Designing a minibinder against a fungal HPt domain-containing protein

The target is an HPt domain-containing protein from Fungi.

Target sequence: MPSDDHNDDGRNATSNLPDLGDAIDKATFGQILEMDDGDDDYDFSRSIVFGFFEQAEETFTDMDEALESKNLEELSRLGHFLKGSSATLGLKKVKDSCEKIQRYGKKENLDGSPQIDEELCLSRITETLKEVKVEYAEAEKTLKKFFNAT

Starting binder sequence: SRRRRRRRASIRQAITLILRIADEGNYEAAFQLADLVIRAVRSGDDEEEEEVEELERIEERLAERLAQ

All structures and binding changes here come from computer evaluation of predicted interfaces, not from measurement.

Problem 1. The starting binder is the first parent sequence. What do S10M, Q32S and V37Y do to it?

Solution. It is predicted to bind much more weakly, and the edits are dropped. In helix 1, M10 loses serine's hydrogen bond to the backbone of target M35. In helix 2, S32 only grazes target F81 and S85, while Y37 reaches target M35 as well as F44 and I48. The binder shifts and its R6 loses a salt bridge to target D39. No single edit can be blamed.

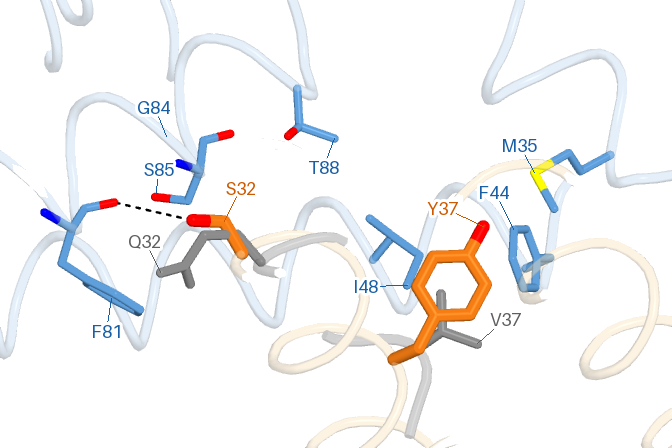
Q32S and V37Y near target M35, F44, I48 and F81, with old side chains gray, new ones orange and target residues blue. Only one of the repeated predictions is pictured each time, with dashes for its possible hydrogen bonds; the description keeps to bonds found in a majority of the models.

Problem 2. What does V37L do alone?

Solution. The variant is predicted to bind more weakly and is discarded. Leucine keeps valine's contacts with target F44 and I48 and adds M35, but binder A29 loses its backbone hydrogen bond to target T88. The longer side chain may alter how helix 2 sits.

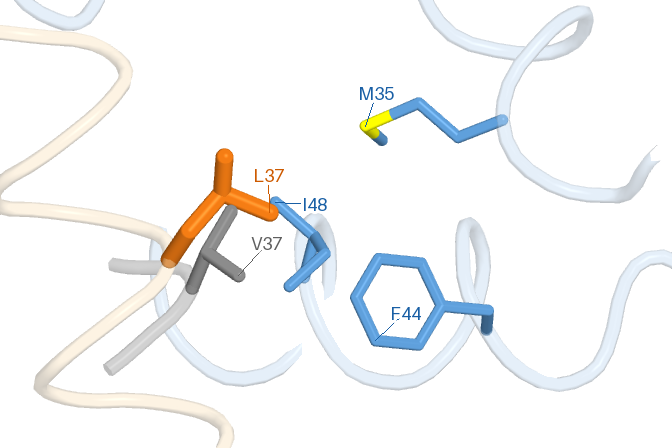
V37L with target M35, F44 and I48.

Problem 3. How do I11L, E28R and V37I fare together?

Solution. Predicted binding is about the same, so the parent sequence stays. Binder L11 still meets target F44, and R28, in helix 2, adds a hydrogen bond to target H80. I37 reaches the same residues as leucine did; its valine-like branching near the backbone may fit better, though the companion edits could mask a cost.

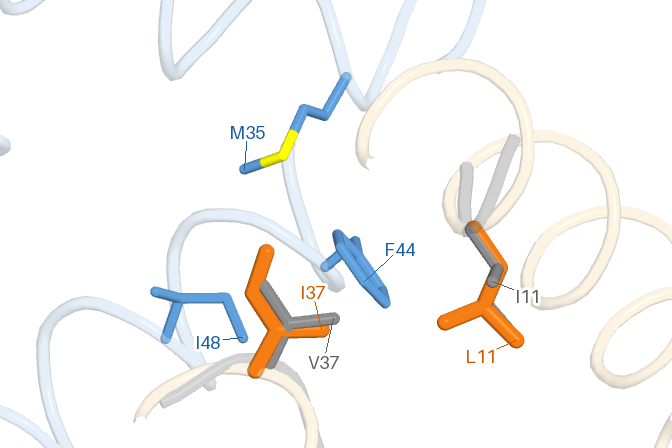
V37I and I11L with target M35, F44 and I48.

Problem 4. What follows from L33A in helix 2?

Solution. This design is predicted to bind more weakly, so leucine stays. L33 rests against target I32 and T88, whereas alanine scarcely reaches T88. Binder L17 also loses target I32, and A29 its hydrogen bond to target T88. Leucine probably supplies hydrophobic bulk that supports neighboring contacts.

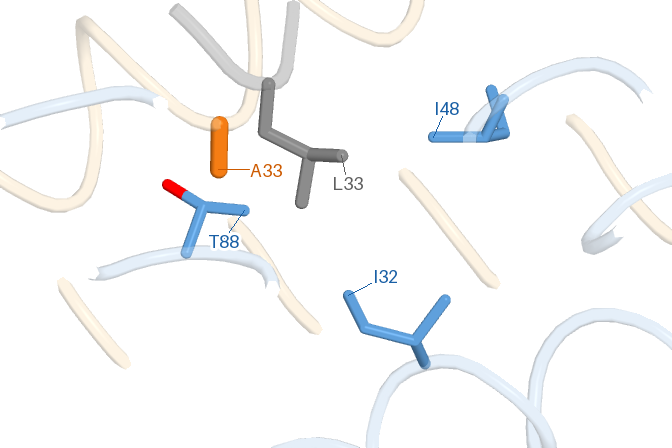
L33A with target I32, I48 and T88.

Problem 5. What happens with I11L, A29T and L33V?

Solution. The binder is predicted to bind more weakly, and none is kept. Its L11 retains target F44, but T29 lacks the backbone hydrogen bond to target T88, and V33 keeps T88 while losing target I32. This fits a need for leucine's reach, without isolating that edit.

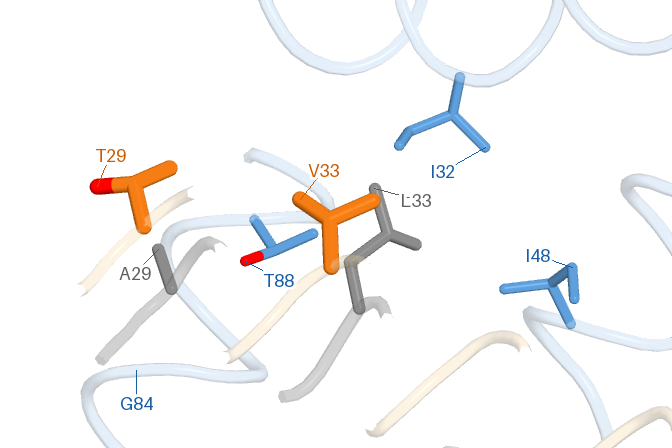
L33V and A29T with target I32, I48, G84 and T88.

Problem 6. How does I11W affect binding?

Solution. With tryptophan, the design is predicted to bind more weakly and is set aside. Isoleucine lies against target F44, while the larger ring only brushes it. Binder A14 gains that contact and V41 loses it, suggesting that tryptophan fits awkwardly here.

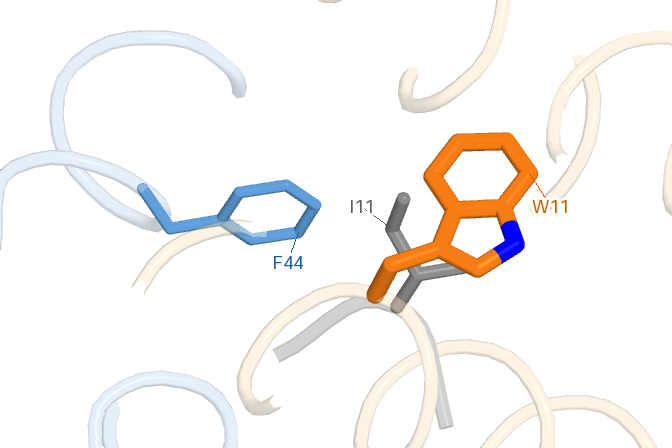
I11W with target F44.

Problem 7. What is the effect of Q32G?

Solution. It is predicted to make the design bind more tightly, and it joins the parent sequence. Glutamine lies across target F81, G84 and S85; glycine makes only glancing contacts. Binder D35 gains a hydrogen bond to target Q55, although the links from R6 to target D39 and A29's backbone to target T88 break. Removing the side chain may let helix 2 settle better, but the contacts alone do not explain the gain.

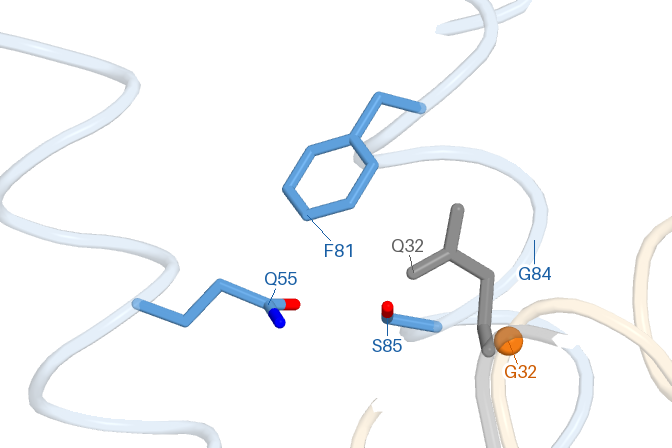
Q32G with target Q55, F81, G84 and S85.

Problem 8. How does the parent sequence respond to L36Y in helix 2?

Solution. It is predicted to bind far more weakly, so L36 remains. Leucine contacts target I48 and F52. Tyrosine keeps F52 but trades I48 for target G51, Q55 and a hydrogen bond to S85. The new contacts apparently cannot replace leucine's fit against this hydrophobic patch.

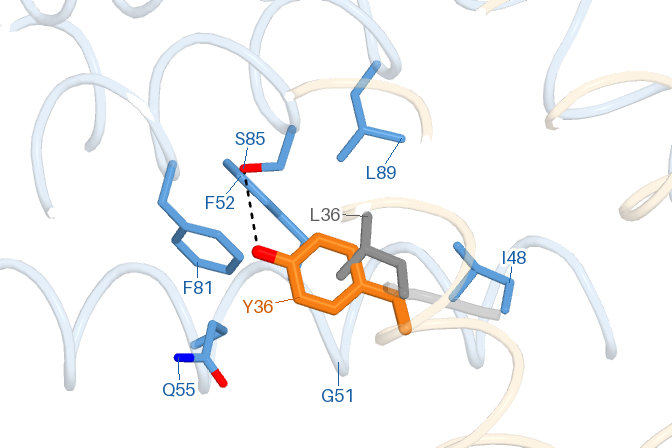
L36Y with target I48, G51, F52, Q55 and S85.

Problem 9. What comes of R7W, Q13R and D35S?

Solution. The resulting binder is predicted to bind more tightly and becomes the parent sequence. In helix 1, W7 meets target F44 and S47, where arginine had no lasting partner. R13 retains contact with target M35, adding a hydrogen bond to its backbone and a salt bridge to D37 in a target loop. In helix 2, S35 gives up the hydrogen bond to target Q55. Aromatic contact and charge pairing plausibly help, but their shares are unknown.

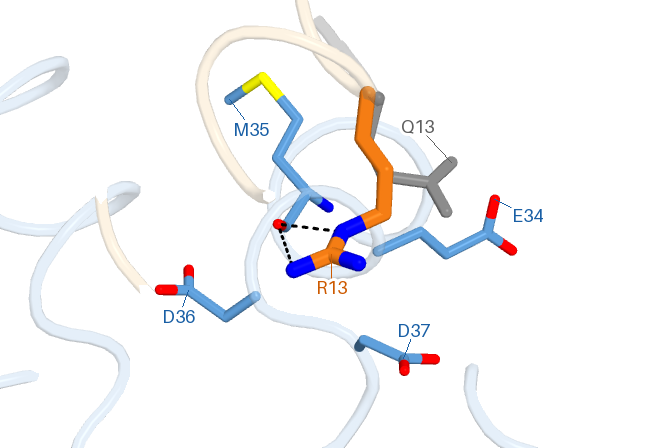
Q13R with target E34, M35, D36 and D37.

Problem 10. What do I18T, V37T and S43E change?

Solution. Predicted binding holds about level, and the edits are left out. Binder position 18 has no stable target contact either way. T37 loosens valine's contact with target I48, and E43 puts a negative charge near target E54. Binder contacts gained with target H80 and A87 might offset losses, including those between binder L33 and target I32 and T88.

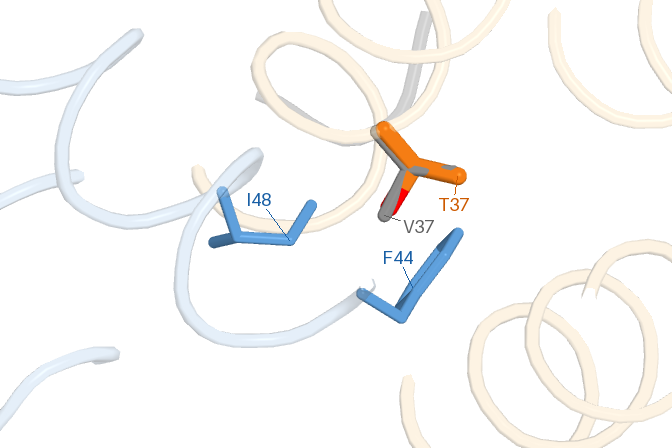
V37T with target F44 and I48.

Problem 11. How do E28T, V37T and V41I fare?

Solution. The design is predicted to bind about as tightly as the parent sequence, which stays. Binder T28 keeps a hydrogen bond to target H80 and touches K83, without glutamate's salt bridge. T37 only skims target F44 and I48, and binder position 41 has no lasting contact before or after.

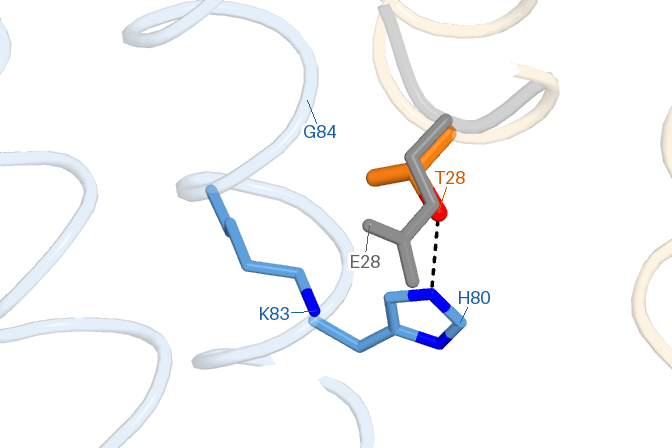
E28T with target H80, K83 and G84.

Problem 12. What does S43E do by itself?

Solution. Predicted binding is essentially unchanged, and serine stays. This helix 2 position goes from having no regular partner to sitting near the like-charged target E54. Surrounding water may soften the repulsion.

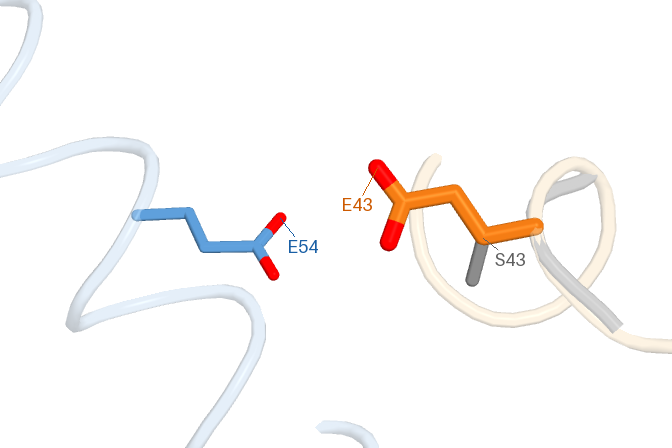
S43E with target E54.

Problem 13. What about E28T alone?

Solution. Again the predicted binding is similar, and the edit is not adopted. Threonine preserves the hydrogen bond to target H80 and replaces the salt bridge to K83 with simple contact, suggesting that this charge pair is dispensable.

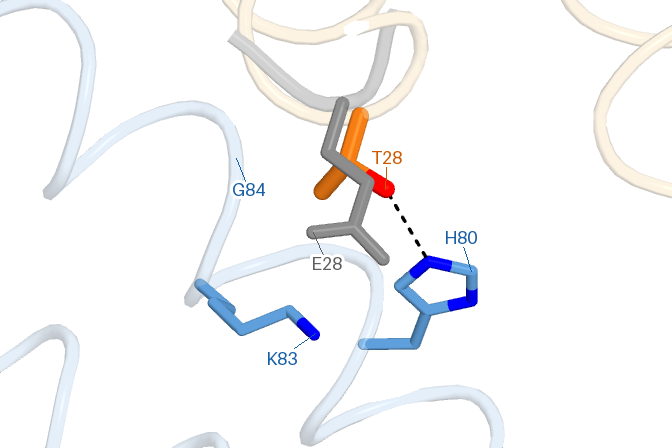
E28T beside target H80, K83 and G84.

Problem 14. What results from R3M, L17V and L33W?

Solution. The variant is predicted to bind much more weakly and is dropped. In helix 1, M3 loses arginine's salt bridge to target D43, and V17 loses leucine's contact with target M35. W33 keeps target T88 but exchanges I32 for I48 and L89. Binder R13 also loses its hydrogen bond to target M35. The bulky ring may displace the helices, though any of the edits could contribute.

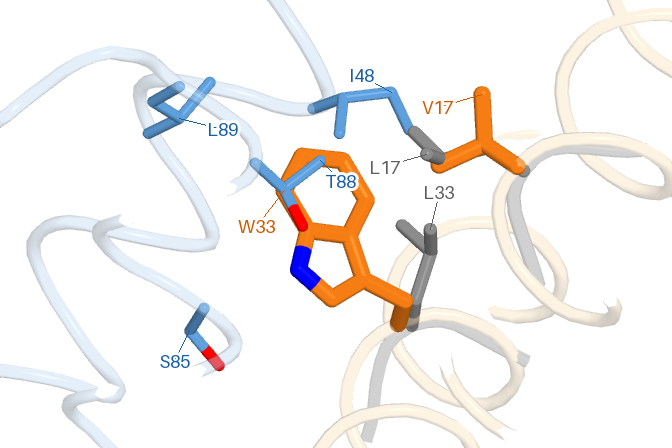
L33W and L17V with target I48, S85, T88 and L89, the old binder overlaid on the new pose.

Problem 15. How do W7R, S10A and I11R affect binding?

Solution. They leave predicted binding much as it was, and the parent sequence stands. Binder R7 trades contact with target F44 for a salt bridge to D43 and a hydrogen bond to S47. A10 cannot make serine's hydrogen bond to target M35, but it and R11 still touch target F44. The new polar links may balance the losses.

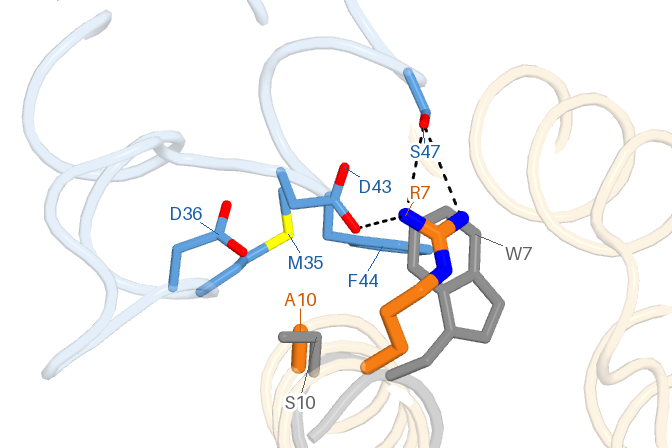
W7R and S10A with target M35, D43, F44 and S47.

Problem 16. What happens with L17H, E28K and R39K?

Solution. This combination is predicted to bind far more weakly and is discarded. The more polar H17 meets target Q31 instead of M35. K28 loses the hydrogen bond to target H80 and the salt bridge to K83. In helix 2, K39 keeps arginine's salt bridge to target E54 but loses Q55 and E58. Arginine was tolerated at binder position 28 in an earlier combination, so charge reversal alone is a doubtful explanation.

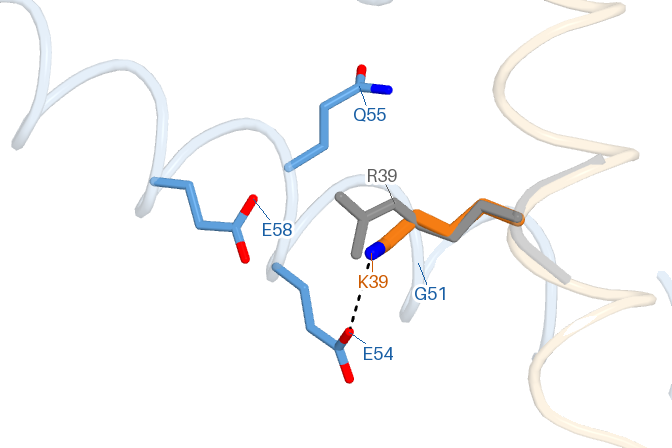
R39K with target G51, E54, Q55 and E58.

The best design overall comes from trial 9 and carries R7W, Q13R, Q32G and D35S: SRRRRRWRASIRRAITLILRIADEGNYEAAFGLASLVIRAVRSGDDEEEEEVEELERIEERLAERLAQ

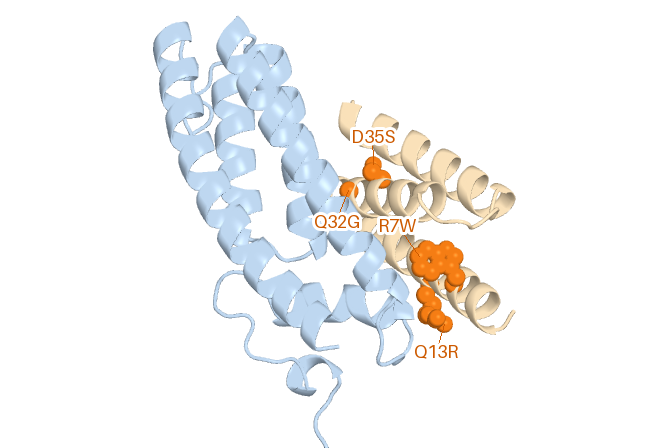
The final complex, with the target pale blue, the binder pale orange and side chains that differ from the start as orange spheres.

The predictions favor a binder with a closely fitted hydrophobic center: L33 against target I32 and T88, L36 against target I48, F52 and L89, and V37 against target I48. Binder W7, I11, A14 and L17 cover target F44 and M35, and glycine is preferred to glutamine at binder position 32.

Around this center, the favored design pairs arginines with target acids: R3 with D43, R6 with D39, R13 with D37, and R39 with E54 and E58, although none is tested alone. Binder S10 and R13 hydrogen-bond to the backbone of target M35, and either glutamate or threonine at binder position 28 can hydrogen-bond to target H80.

The predictions argue against shortening binder L33, and against tyrosine at 36, tryptophan at 11 or leucine at 37. Large rings at 33 or 37 and replacements for L17 also look risky, though that evidence comes only from combined edits.